Client: My target is a DUF4325 domain-containing protein from Methanobrevibacter: MINEIKLADTINSNLGMRFAAEDLFNNLINDAPEIVMNFENVNFMSRSFAQEYVYQKEKNNSITIIEKNMPQNVKEMINIVISSLDD

My starting binder is a nanobody: QVQLVEYGGGSVQAGGYLRLSCVASGSKFRFYSMGWYRQAPGKERELVASITSNGSTNYADSVKGRFTISRDNAKNTVYLQMNSLKPEDTAVYYCAADLTEVIKPDYWGQGTQVTVSS

Folding the sequences together gives this model.
Amino acid sequence: MINEIKLADTINSNLGMRFAAEDLFNNLINDAPEIVMNFENVNFMSRSFAQEYVYQKEKNNSITIIEKNMPQNVKEMINIVISSLDD
Amino acid sequence: QVQLVEYGGGSVQAGGYLRLSCVASGSKFRFYSMGWYRQAPGKERELVASITSNGSTNYADSVKGRFTISRDNAKNTVYLQMNSLKPEDTAVYYCAADLTEVIKPDYWGQGTQVTVSS
């Protein structure tokens, strides 16, 4: 079973709230080994959303997450969050 | 801010083998998808093999069964084991990295020459 989540449709084109990232992962289908996170039409990701998103990906490491269509500004925010993780 | 350095290129007879490595620095390697590209003279750069952060692999048809990509997150290194080498494998091999998809990679190494003589 392949599940695709269009983040702009499921959440918002502006990914601004930590709780939205929590809810995204709390509602994942547990028996799907791969989930496609589609960033089409996502304009923005806040630092608080990015922090929770990265945390949740590492927490749910049994699920393969494939990210598609991630815009550069979102990649930049993810990189900021990743770089700030505990050394 | 990710820096990639390739090692292990060289010259080998057809039927031989080489192992390439690519060492990453400057970021959290475990979050990146990695790939090996190659470019022969006069040709476009092509994706040869890729490996996701979770270890899933993909290969170009021309190298399936002969090449193996792997990663060691503790050493920040991605490998390409190249077996049963053919003259058409002659190229500069580039390491590439991206947070999501290595089909449009954000980071490139400087490349290492692989030459396969008949």

Where does it sit?

Consultant: Against the target's helices and a neighbouring strand. With each chain numbered sequentially, not by an antibody scheme, the binder's CDR1 loop meets target Val54, Glu58, Asn79, Ile82 and Leu85, while CDR3 reaches from target Glu67 to Asn79. All structures and outcomes here are computed predictions, not measurements. Each trial mutates the binder and is compared with the reference, the best design so far.

Client: Any binding penalty from glutamine in place of Tyr107?

Consultant: Yes, a predicted penalty. This CDR3 tyrosine only grazes target Asn79, and glutamine makes no lasting contact. The cost may be indirect: binder Tyr32 loses its hydrogen bond to Asn79, and binder Leu99 comes away from target Lys75 and Ile78.

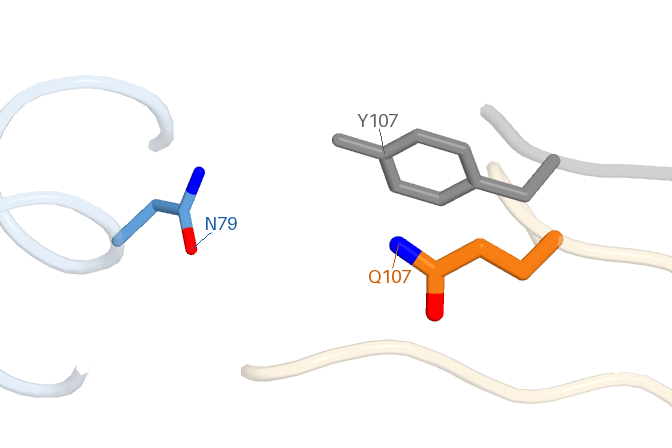
Glutamine in place of Tyr107 near target Asn79, with the old side chain gray, the new one orange and target residues blue. These views use one predicted model apiece and draw its polar contacts as dashes; a bond that most other predictions lack is treated as absent in the text.

Client: Does aspartate in place of Ser27 tend to improve or spoil binding?

Consultant: It tends to spoil it, in the prediction. Serine in CDR1 brushes target Ile82 and Ser83. Aspartate brings a negative charge close to target Asp87, which suggests repulsion.

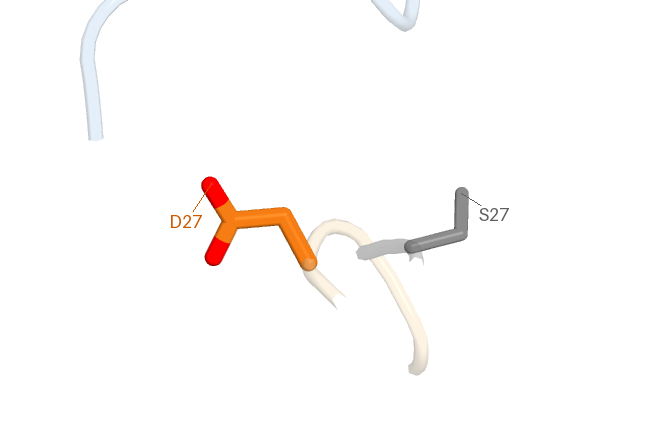
Aspartate in place of Ser27, with the old binder laid onto the new pose and no target residue near enough to draw.

Client: For serine in place of Thr100, which way does binding move?

Consultant: Upward: predicted binding improves, and this becomes the reference. Threonine in CDR3 rests against target Glu67 and Met70. Serine still touches Glu67 and adds a hydrogen bond to its backbone. Dropping the methyl group may let the loop fit more comfortably beside that strand.

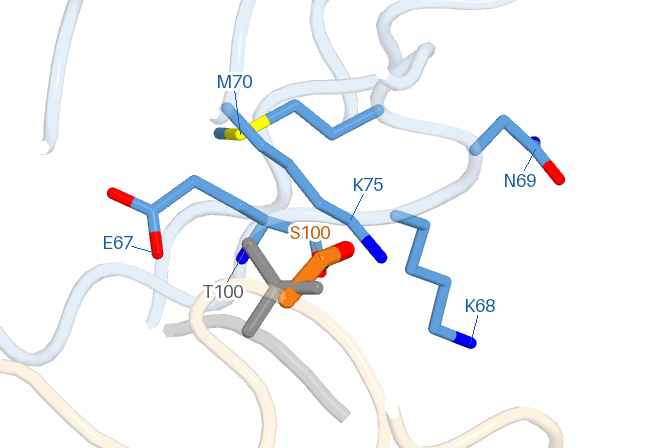
Serine in place of Thr100, with target Glu67, Lys68, Asn69, Met70 and Lys75.

Client: Does lysine in place of Phe31 leave binding intact?

Consultant: No, it severely impairs predicted binding. The CDR1 ring lies against target Val54, Glu58, Ile82 and Leu85, a mostly hydrophobic patch that probably accepts a charge poorly. The variant cannot be placed reliably, so its contacts are unknown.

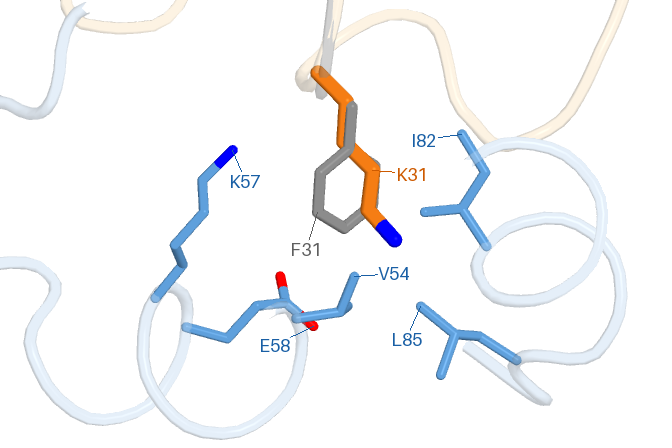
Lysine in place of Phe31, laid onto the earlier design's pose beside target Val54, Glu58, Ile82 and Leu85.

Client: Would I regret ordering isoleucine in place of Phe31?

Consultant: Probably; modelled binding gets far worse. Isoleucine keeps target Val54, Glu58 and Ile82 and adds Lys57, but misses Leu85. Binder Lys28 also loses its hydrogen bond to that leucine's backbone. Hydrophobicity alone seems insufficient without the ring's reach and shape.

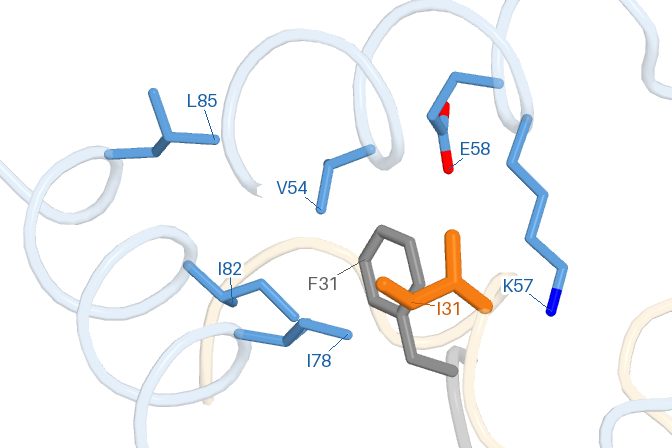
Isoleucine in place of Phe31, with target Val54, Lys57, Glu58, Ile82 and Leu85.

Client: Any penalty from glutamate in place of Asp106?

Consultant: Yes, binding is predicted to weaken. This CDR3 aspartate hydrogen-bonds to target Gln72 and forms a salt bridge with Lys75. Glutamate keeps only the hydrogen bond. The charge is the same, so the extra methylene probably misplaces it.

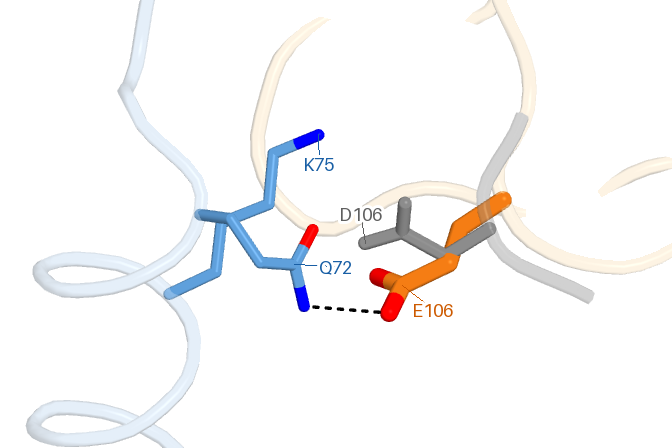
Glutamate in place of Asp106, with target Gln72 and Lys75.

Client: Is isoleucine in place of Ser100 likely to improve binding or spoil it?

Consultant: It is expected to spoil it badly. Isoleucine has no hydroxyl to offer the backbone of target Glu67, and its branched bulk may crowd the strand. That remains an inference, since the variant has no trustworthy pose.

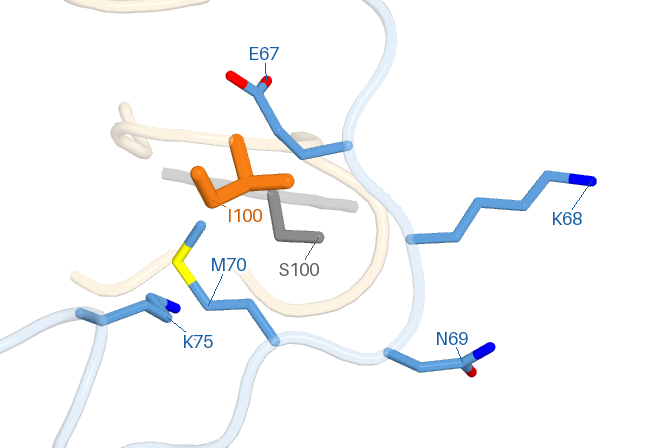
Isoleucine in place of Ser100, with target Glu67, Lys68, Asn69, Met70 and Lys75.

Client: What direction does binding take with methionine in place of Leu99?

Consultant: Downward: computed binding deteriorates. Leucine in CDR3 touches target Lys75 and Ile78, and methionine extends this to Met70 and Asn79. Binder Gln1 loses a hydrogen bond to Asn79, but the contacts don't clearly explain the decline.

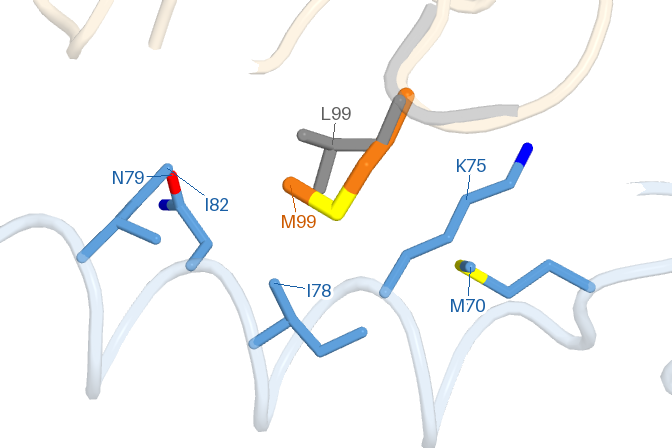
Methionine in place of Leu99, with target Met70, Lys75, Ile78 and Asn79.

Client: Does binding stay intact with histidine in place of Tyr32?

Consultant: No, predicted binding suffers. The CDR1 tyrosine hydrogen-bonds to target Asn79, whereas histidine finds no stable partner. It can form hydrogen bonds too, but is probably too short here.

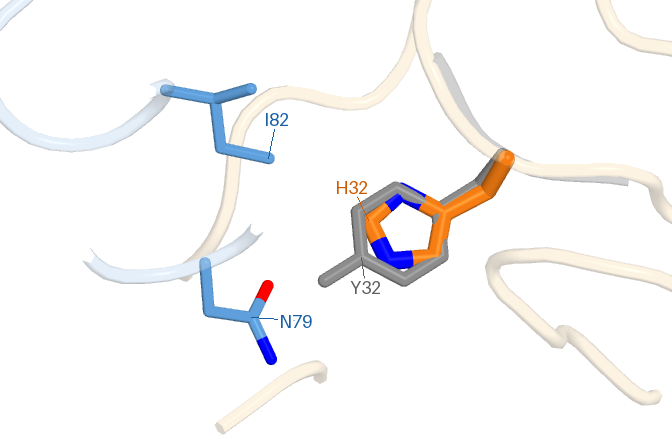
Histidine in place of Tyr32, with target Asn79 and Ile82.

Client: Is phenylalanine in place of Arg30 a mutation I'd regret?

Consultant: Probably; expected binding is much worse. In the reference, this CDR1 arginine forms salt bridges with target Glu58 and Asp87. Phenylalanine leans on target Lys57, Glu58 and Asn61, but an uncharged ring seems a poor exchange on such a polar surface.

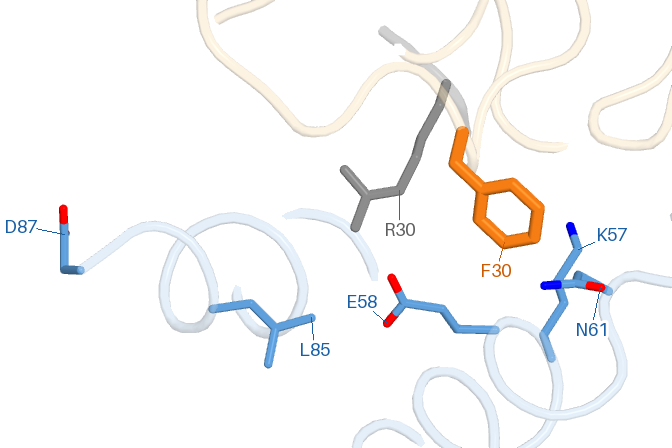
Phenylalanine in place of Arg30, with target Lys57, Glu58, Asn61 and Asp87.

Client: Is there a binding cost to isoleucine in place of Asp98?

Consultant: Yes, a modelled cost. This CDR3 aspartate forms a salt bridge with target Lys75, while isoleucine holds no contact. Binder Leu99 and Ser100 also lose some packing, so the bridge may help seat the loop.

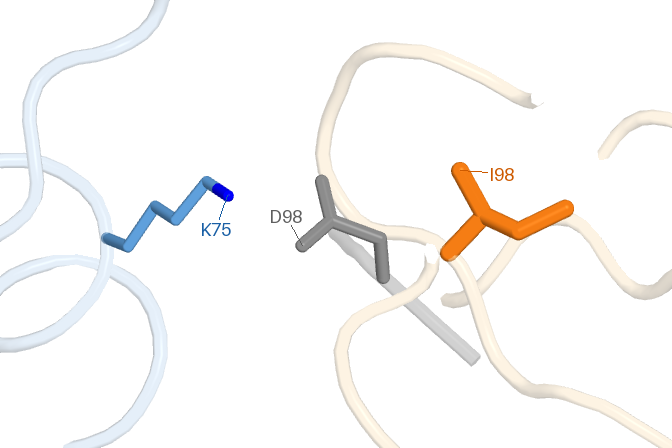
Isoleucine in place of Asp98, with target Lys75.

Client: Would phenylalanine in place of Leu99 improve or spoil binding?

Consultant: It improves predicted binding, and joins Ser100 in the reference. Where leucine meets target Lys75 and Ile78, phenylalanine reaches Tyr53, Val54, Lys57, Glu67, Met70, Ile78 and Ile82. The ring appears to fill a largely hydrophobic pocket between the helices and strand. Binder Asn54 in CDR2 gains contact with target Asn61, although binder Ser100 and Glu101 give up hydrogen bonds to the target backbone.

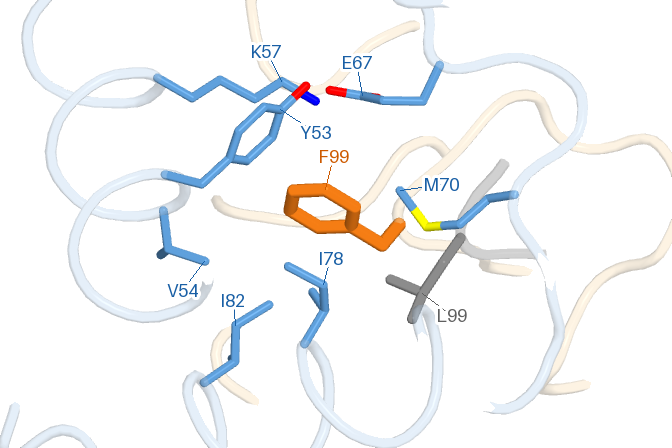
Phenylalanine in place of Leu99, with target Tyr53, Val54, Lys57, Glu67, Met70, Ile78 and Ile82.

Client: For glycine in place of Arg30, which way does binding go?

Consultant: Downward, by prediction. Glycine forfeits the salt bridges to target Glu58 and Asp87 and makes no consistent contact itself. Both replacements at this position remove the positive charge, which suggests that it matters.

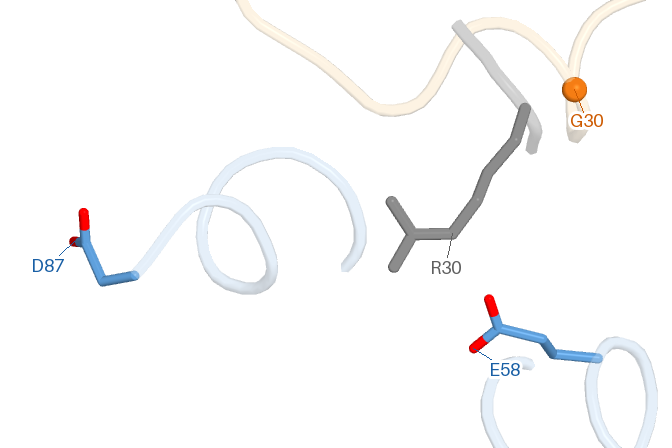
Glycine in place of Arg30, with target Glu58 and Asp87.

Client: Does tyrosine in place of Asp98 preserve binding?

Consultant: No, computed binding falls sharply. Aspartate both rests against target Lys75 and pairs with its charge; tyrosine does neither. Binder Lys104 and Asp106 also lose hydrogen bonds, to target Lys75 and Gln72 respectively.

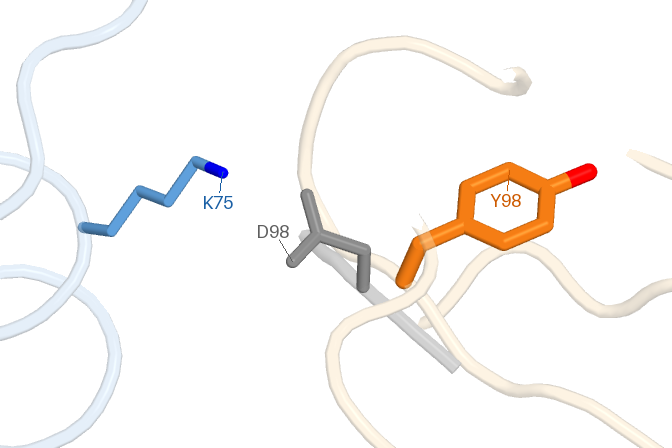
Tyrosine in place of Asp98, with target Lys75.

Client: Would I regret tyrosine in place of Phe99?

Consultant: Probably; predicted binding gets worse. Tyrosine retains target Tyr53, Met70, Ile78 and Ile82 but loses Val54, Lys57 and Glu67. Its hydroxyl gains no hydrogen bond to the target and may keep the ring from settling.

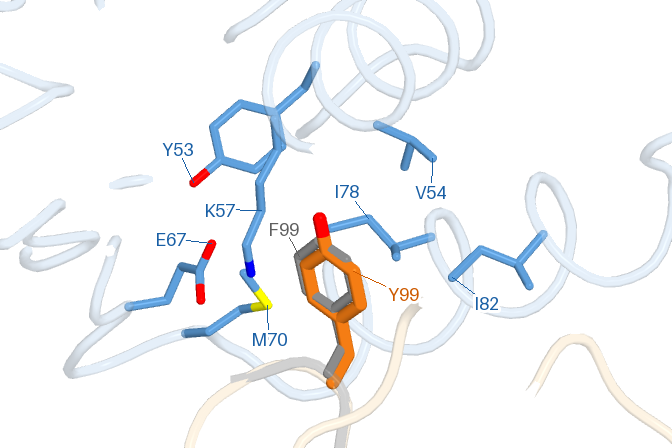
Tyrosine in place of Phe99, with target Tyr53, Val54, Lys57, Glu67, Met70, Ile78 and Ile82.

Client: Any penalty from glutamine in place of Asp98?

Consultant: Yes, a large predicted one. Glutamine loses hold of target Lys75, and the backbone hydrogen bond between binder Glu101 and target Glu67 goes too. Polarity alone apparently cannot replace a short, negatively charged side chain.

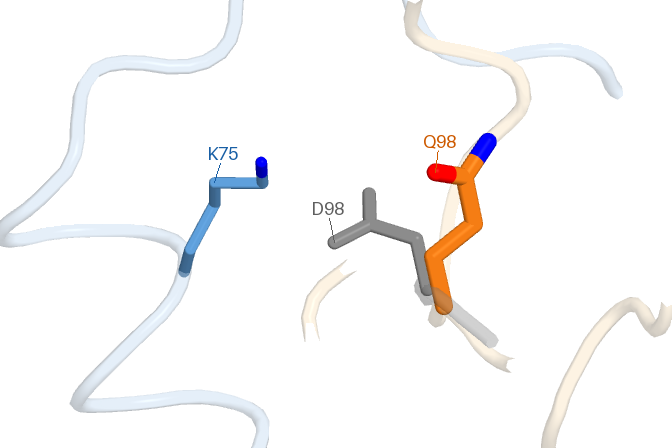
Glutamine in place of Asp98, with target Lys75.

Client: Does threonine in place of Ser100 now tend to help or harm binding?

Consultant: It greatly harms modelled binding. Threonine keeps serine's contacts with target Glu67 and Met70 and adds Lys75, but binder Glu101 loses its backbone pairing with Glu67. Serine's own hydrogen bond is already absent from this reference, so its advantage more likely lies in being small and unbranched.

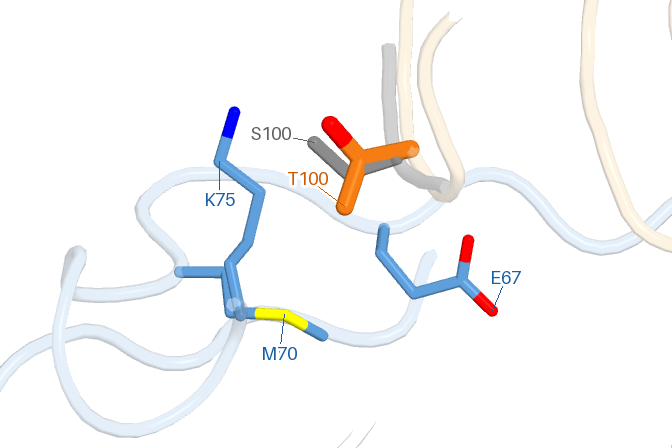
Threonine in place of Ser100, with target Glu67, Met70 and Lys75.

Client: In which direction does histidine in place of Phe99 shift binding?

Consultant: Steeply downward, in the prediction. Histidine hydrogen-bonds to target Asn79 but keeps only Ile78 of phenylalanine's contacts. The smaller, more polar ring seems to leave the pocket poorly filled.

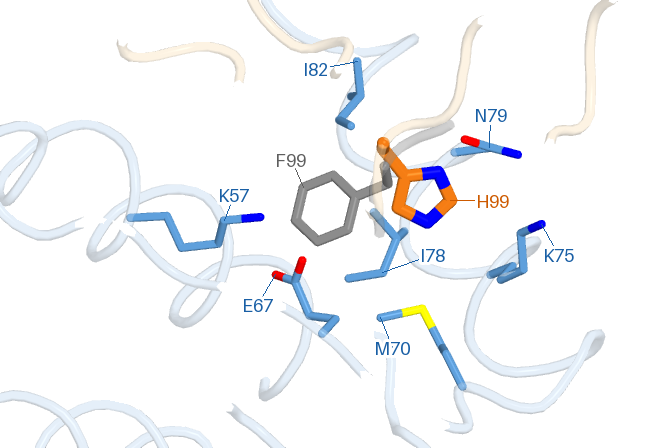
Histidine in place of Phe99, with target Met70, Ile78, Asn79 and Ile82.

Client: Which design is best overall?

Consultant: The one with phenylalanine in place of Leu99 and serine in place of Thr100: QVQLVEYGGGSVQAGGYLRLSCVASGSKFRFYSMGWYRQAPGKERELVASITSNGSTNYADSVKGRFTISRDNAKNTVYLQMNSLKPEDTAVYYCAADFSEVIKPDYWGQGTQVTVSS

It is predicted to bind far better than the start, and its interface is modelled with confidence.

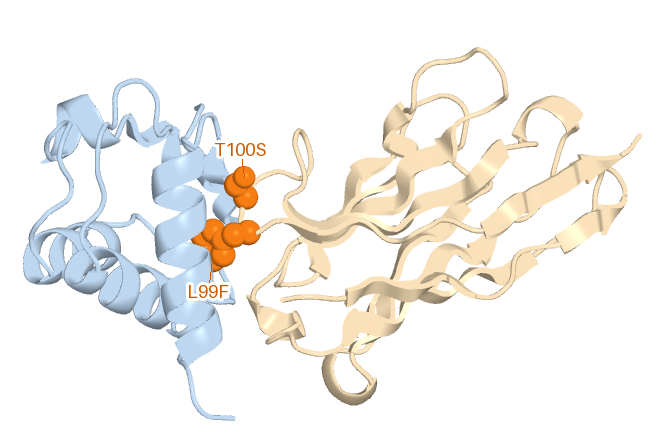
The whole final complex, with the target pale blue, the binder pale orange, and binder Phe99 and Ser100 as orange spheres.

Client: So what does this target want from a binder?

Consultant: The predictions favor two nonpolar aromatic anchors: binder Phe31 on the patch around target Val54, Ile82 and Leu85, and binder Phe99 in the pocket around target Tyr53, Met70 and Ile78. Next to that pocket they prefer a small serine at binder position 100, where CDR3 runs along the target strand.

Around this core they favor matched charges: binder Arg30 facing target Glu58 and Asp87, and the binder's short Asp98 and Asp106 facing target Lys75. Binder Tyr32 is worth keeping for its hydrogen bond to target Asn79, as is binder Tyr107 despite its minimal contact.

They argue against swapping either anchor for an aliphatic or more polar residue, branching at binder position 100, neutralizing 30 or 98, lengthening 106, or putting an acid at 27, near target Asp87.